Designing a minibinder against a Streptomyces anti-sigma factor antagonist

This site on an anti-sigma factor antagonist from Streptomyces poses a problem of mixed chemistry. Its largely helical surface sets nonpolar leucines, valines and alanines among positively charged arginines, so a 64-residue minibinder meets groups that avoid water right beside groups that seek it.

The target sequence is: MGISDPSFGLRHRVVEGLTVLTLHGELDAWADQELEPCLREFLDRSGSDVVVDLRQVTFLDAGGLRLLVRIRNRTAAGGRTLRLVRSAPRVWRVMALTRLDRSFTVLDALPAELEVPDDDDVPA

The starting binder sequence is: HLFSDFEVFDMIAEYIKEKLSDPEFKEFSEDLYEFIVAFGHAVGDTKLYNLAVKRLKEYRAENN

All structures here are computed, and every verdict rests on a predicted score for the interface, not on a measured affinity. Each mutant is made from the running best, initially the starting design, and compared with it. Replacements are always in the binder.

1. What does the charge reversal D31K do in the binder's second helix? Result: The mutant is far inferior by the score. Binder D31 forms a salt bridge with target R90, whereas the lysine mutant cannot be placed reliably on the target. The likely cause is that an attraction to arginine becomes a repulsion. The starting design remains the running best.

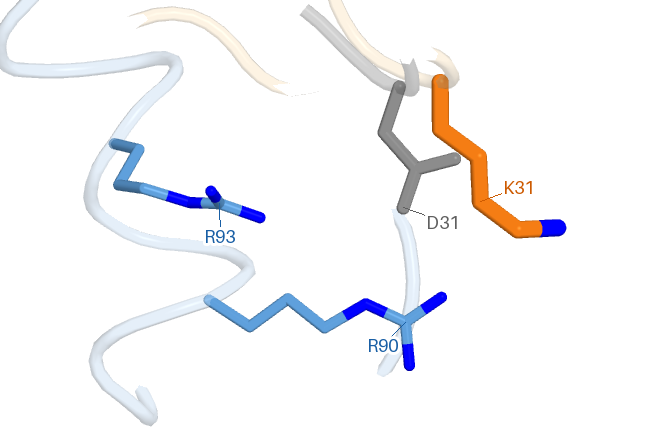
D31K is overlaid on the earlier design's pose near target R90 and R93, with the old side chain gray, the new one orange and target residues blue. Only one of the repeated predictions is pictured each time, with dashes for its possible hydrogen bonds; the text follows the consensus of the predictions, so the two can differ.

2. How does F35S, also in the second helix, fare? Result: By the score it is far inferior, and it is dropped. Binder F35 lies against target D61, L65, V94, L97 and T98, spanning a largely nonpolar patch. With serine, no dependable binding arrangement is predicted, probably because so small and polar a side chain leaves that patch uncovered.

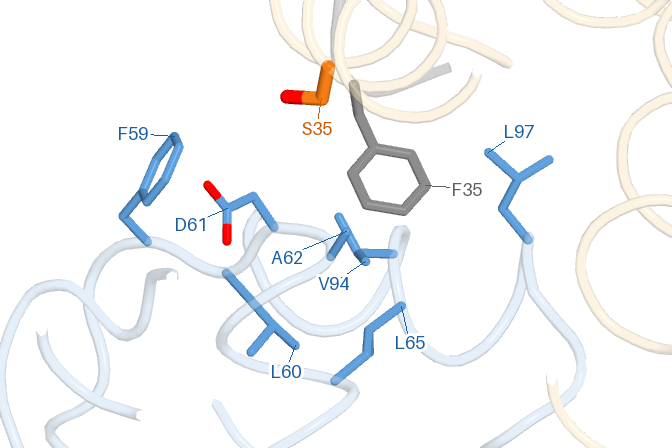
F35S is overlaid on the earlier pose, with target residues including D61, L65, V94 and L97.

3. What follows from F6D in the first helix? Result: This mutant is far superior by the score and becomes the running best. Binder F6 has no lasting partner on the target, but D6 forms a salt bridge with target R66. Binder D5 also gains contact with target V69, and binder F9 with target A62. Trading an unengaged ring for a complementary charge seems to seat this helix more closely.

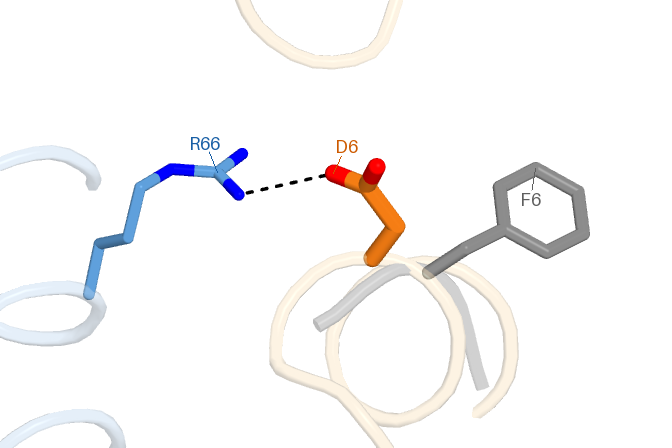
F6D is shown with target R66.

4. What happens when I12Y and I16N enter the first helix together? Result: The pair is inferior by the score, by a wide margin, and is not kept. Binder I12 rests on target T98, while binder I16 only grazes target L97 and T98. The mutant has no trustworthy placement. Tyrosine may be too bulky, or asparagine too polar, but their effects cannot be separated.

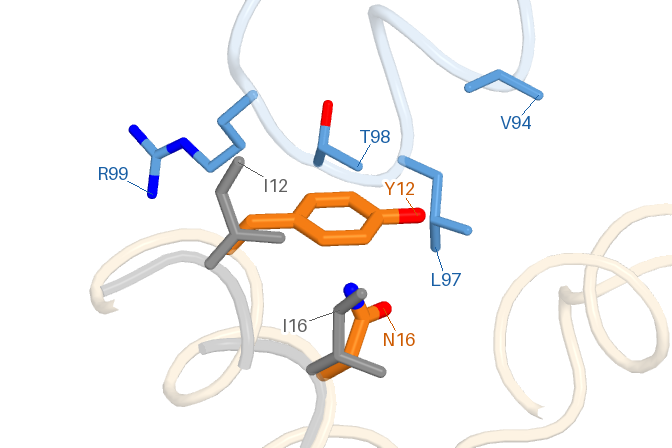
I12Y and I16N are overlaid on the earlier pose beside target V94, L97, T98 and R99.

5. How does I12Y fare alongside the loop replacement S29E? Result: Far inferior by the score, this mutant leaves the running best in place. Beforehand, binder I12 touches target T98 and binder S29 makes a hydrogen bond to target R93. Afterwards the binder's position is uncertain. Glutamate could in principle pair with arginine, but no such benefit is evident in this combination.

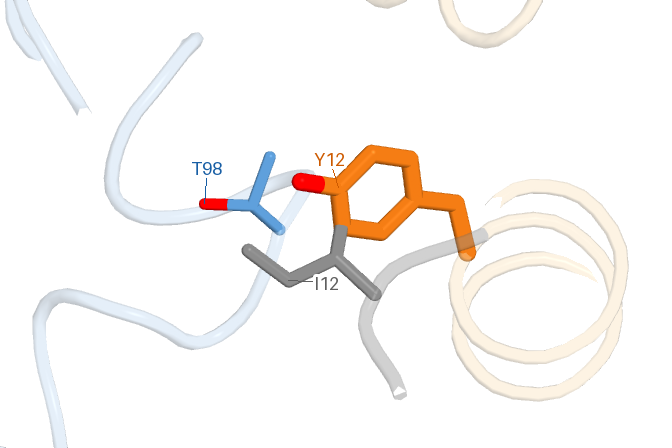
I12Y is overlaid on the earlier pose next to target T98.

6. What comes of V8F with I12Y, a turn apart in the first helix? Result: The combination is far inferior by the score and is set aside. Binder V8 and I12 meet target V69 and T98 respectively, and with aromatic rings in their place no reliable complex emerges. I12Y is common to mutants 4, 5 and 6, which suggests crowding at position 12, although it is never tested alone.

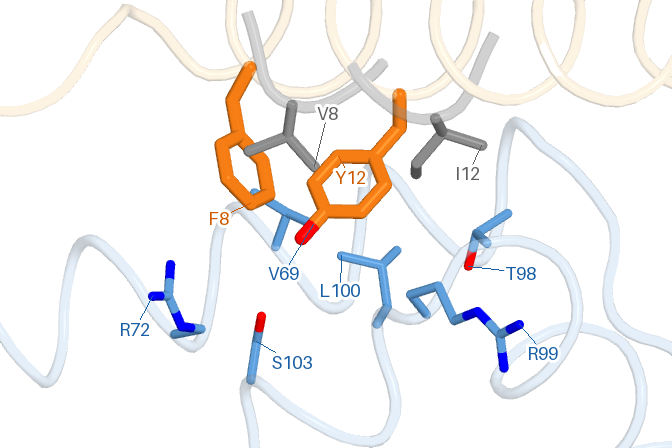
V8F and I12Y appear with target residues including V69, R72, T98 and L100.

7. What do D31S and F35Y do to the second helix? Result: They give a mutant far inferior by the score, so neither is kept. In the running best, binder D31 forms salt bridges with target R90 and R93, and binder F35 covers the patch around target L65 and V94. The mutant cannot be positioned with confidence. Losing the negative charge, bringing a hydroxyl to a nonpolar surface, or both may be responsible.

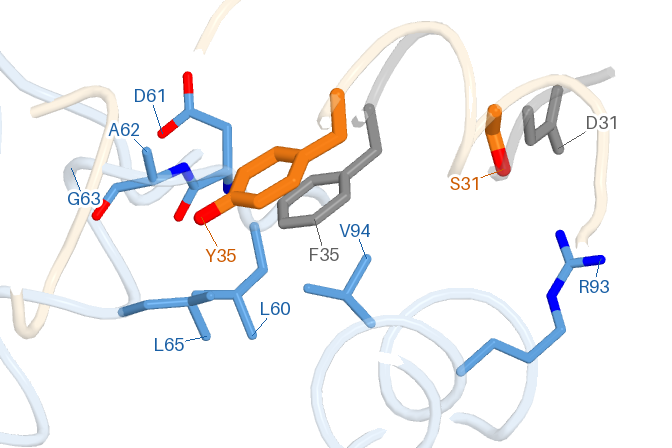
F35Y and D31S are overlaid on the earlier pose, with target residues including D61, L65, R93 and V94.

8. How do D5E in the first helix and F28Y in a loop perform? Result: The mutant is superior by the score, and both replacements join the running best. Like D5, binder E5 forms salt bridges with target R66 and R70 and lies against R66 and V69, but its longer chain also packs along R70. Binder Y28 keeps the old ring's contact with target L97, which binder I16 now meets too. Glutamate's reach may help, though neither replacement can take sole credit.

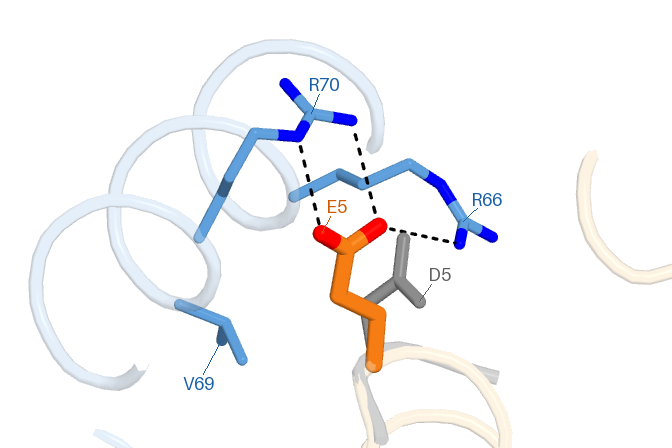
D5E is shown with target R66, V69 and R70.

9. What is the effect of E5W and F9W in the first helix? Result: By the score this mutant is far inferior, and the running best stands. Binder W5 still touches target R66 and V69, but lacks glutamate's salt bridges to R66 and R70. Binder F9 sits against target A62, L65 and R66, whereas W9 finds no consistent contact. The bridge from binder D6 to target R66 also disappears, while binder H1 gains a backbone hydrogen bond to target R72. The large rings appear to spoil both charge pairing and fit.

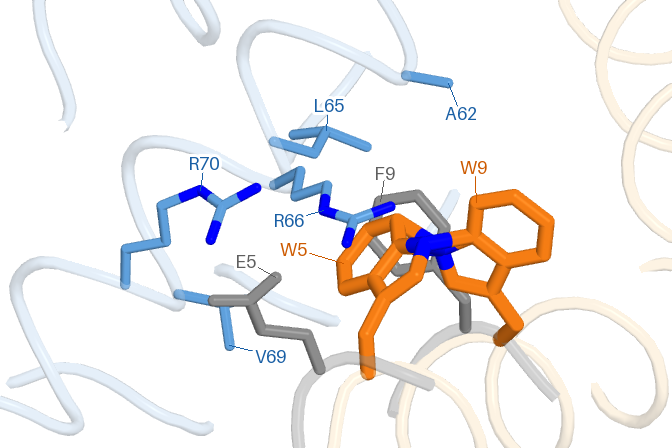
E5W and F9W appear beside target A62, L65, R66, V69 and R70.

10. What does L32F do in the second helix? Result: It proves far inferior by the score and is discarded. Either side chain touches target L97, but with phenylalanine, binder I16 and Y28 lose their contacts with that leucine, and binder D31 loses its salt bridge to target R93. Binder Y15 gains contact with target T98. The rigid ring probably displaces its neighbours, so keeping one residue's contact does not guarantee keeping the interface.

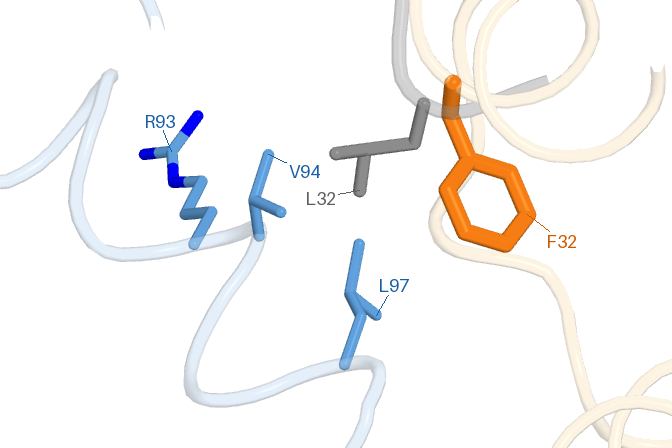
L32F is shown with target R93, V94 and L97.

11. How do E5M and D31V, in the first and second helices, fare? Result: Together they are inferior by the score and are not carried forward. Binder M5 preserves the packing against target R66, V69 and R70 but cannot form salt bridges. Binder V31 only brushes target R93, which D31 pairs with by charge. The links from binder D6 to target R66 and from binder S29 to target R93 also vanish, and the backbone hydrogen bond of binder F3 moves from target N73 to R72. Lost polar pairing is a plausible cause.

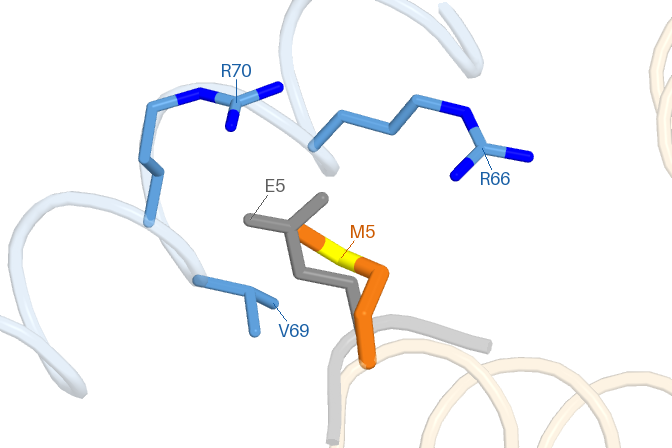
E5M appears with target R66, V69 and R70.

12. What happens with F9I in the first helix and F35Y in the second? Result: The mutant is far inferior by the score, leaving the running best unchanged. Binder I9 retains target R66 but gives up A62 and L65. Binder Y35 makes a hydrogen bond to the backbone of target L60 and keeps D61, V94 and L97, yet loses L65 and T98. Also gone are the contacts of binder L2 with target A76 and binder I16 with target L97, and the bridge from binder E5 to target R66. The new hydrogen bond apparently cannot repay these losses.

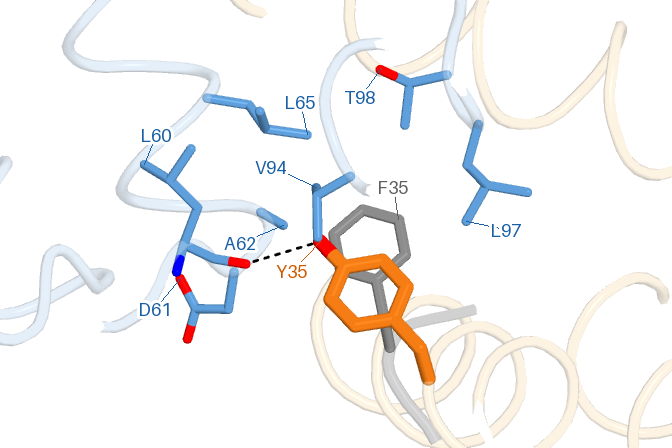
F35Y is shown among target residues including L60, L65, V94 and T98.

13. What does L32D bring to the second helix? Result: Superior by the score, it becomes the running best. Binder D32 keeps leucine's contact with target L97 and adds a salt bridge to target R93. Meanwhile binder S29 and D31 give up their links to that arginine, and binder I16 leaves target L97. A compact acid may suit this positively charged edge better than a nonpolar group, although the contacts show as much exchange as gain.

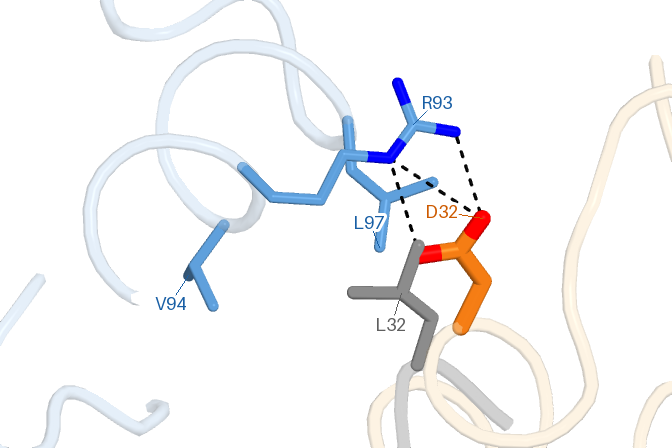
L32D appears beside target R93, V94 and L97.

14. How do F9M and I16F perform in the first helix? Result: The pair is superior by the score, and both are carried forward. Binder M9 meets target A62, L65 and R66, just as phenylalanine does. Binder F16 settles against target L97 and T98, which isoleucine hardly reaches. The bridge from binder E5 to target R66 is lost, as is the contact of binder I36 with target L97. Fuller packing at position 16 is a reasonable explanation, but methionine's flexibility may also contribute.

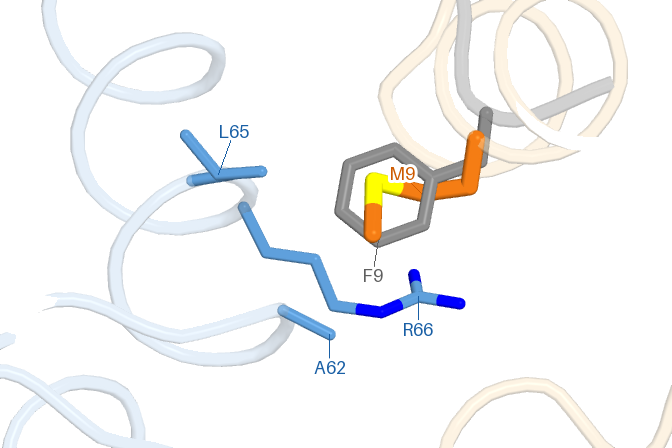
F9M is shown with target A62, L65 and R66.

15. What follows from G44K in a loop and K47R in the third helix? Result: The mutant is about level by the score, and the running best stays. Neither binder position holds a lasting contact with the target before or after replacement. The added positive charge presumably lies too far from the target's arginines to matter.

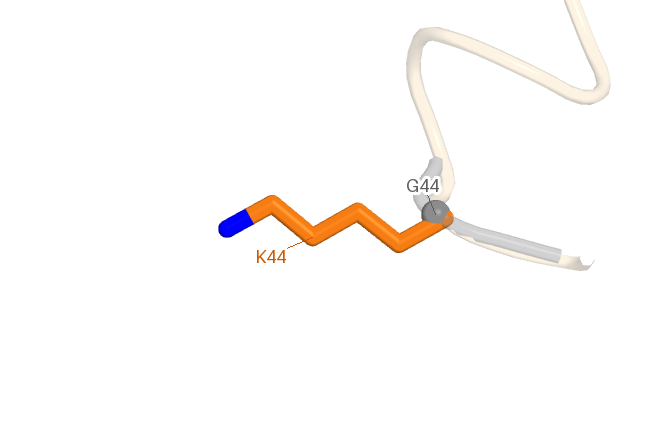
G44K is shown with no target residue near enough to draw.

16. What do F3P in the opening loop and Y15L in the first helix do? Result: By the score little changes, and neither is adopted. Binder P3 keeps the hydrogen bond to target N73, which uses the backbone and so need not depend on the ring. Binder L15 lies against target R99 as tyrosine does. Binder K19 comes near the like charge of target R99, with no evident net penalty.

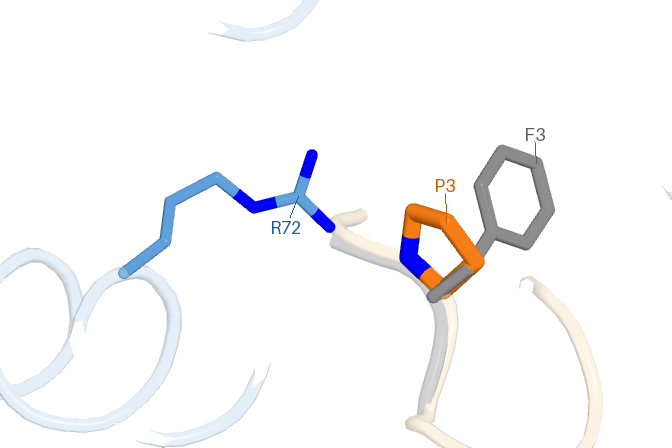
F3P appears with target R72.

17. How does D32E, a longer acid in the second helix, compare? Result: It is roughly equal by the score, so D32 is retained. Binder E32 still touches target L97 but lacks the salt bridge to target R93. That bridge alone therefore does not explain the gain from L32D. A negative charge near the arginines may be enough without a specific pairing.

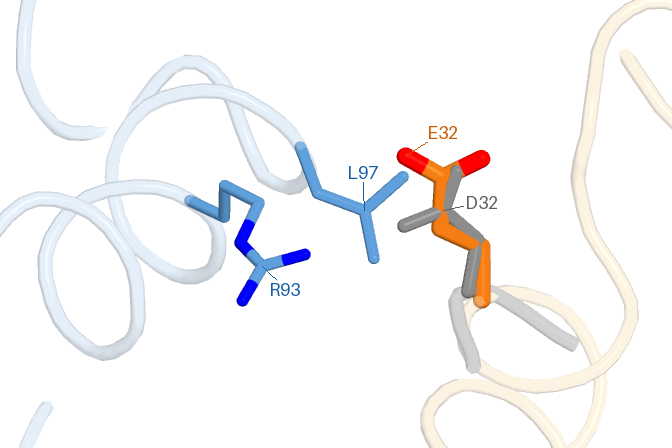
D32E is shown with target R93 and L97.

The best design overall is mutant 14, which carries D5E, F6D, F9M, I16F, F28Y and L32D. It is far superior to the start by the score, and its interface is predicted with confidence.

Its sequence is: HLFSEDEVMDMIAEYFKEKLSDPEFKEYSEDDYEFIVAFGHAVGDTKLYNLAVKRLKEYRAENN

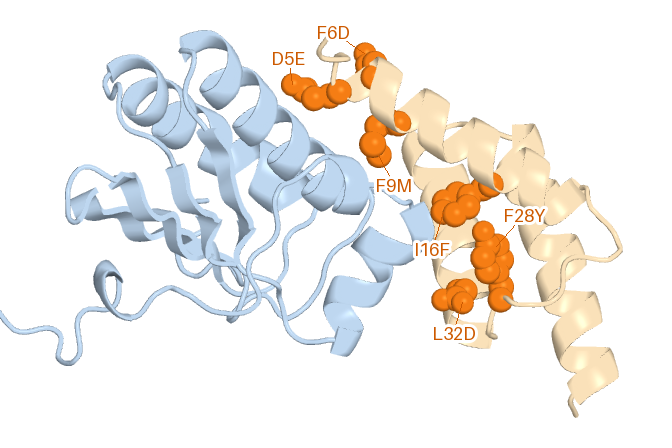
The whole final complex shows the target in pale blue and the binder in pale orange, with side chains that differ from the start as orange spheres.

The predictions favor a binder with a fitted nonpolar centre and acidic edges. Binder F35 covers target D61, V94, L97 and T98, supported by binder I12, F16 and Y28 around target L97 and T98. Methionine or phenylalanine at binder position 9 reaches target A62 and L65, while binder V8 and F39 meet target V69 and A62 respectively. At the edges, acids at binder positions 5 and 6 face target R70 and R66, and acids at 31 and 32 suit the region of target R90 and R93. Single replacements give the clearest support for binder D6, D31, an acid at 32 and F35.

The predictions disfavor lysine at binder position 31, phenylalanine at 32 and serine at 35. With less certainty, because these come in pairs, they also argue against tyrosine at 12 or 35, tryptophan or isoleucine at 9, and removing the acid at 5 or 31. Binder positions 3, 15, 44 and 47 appear to tolerate the replacements tried.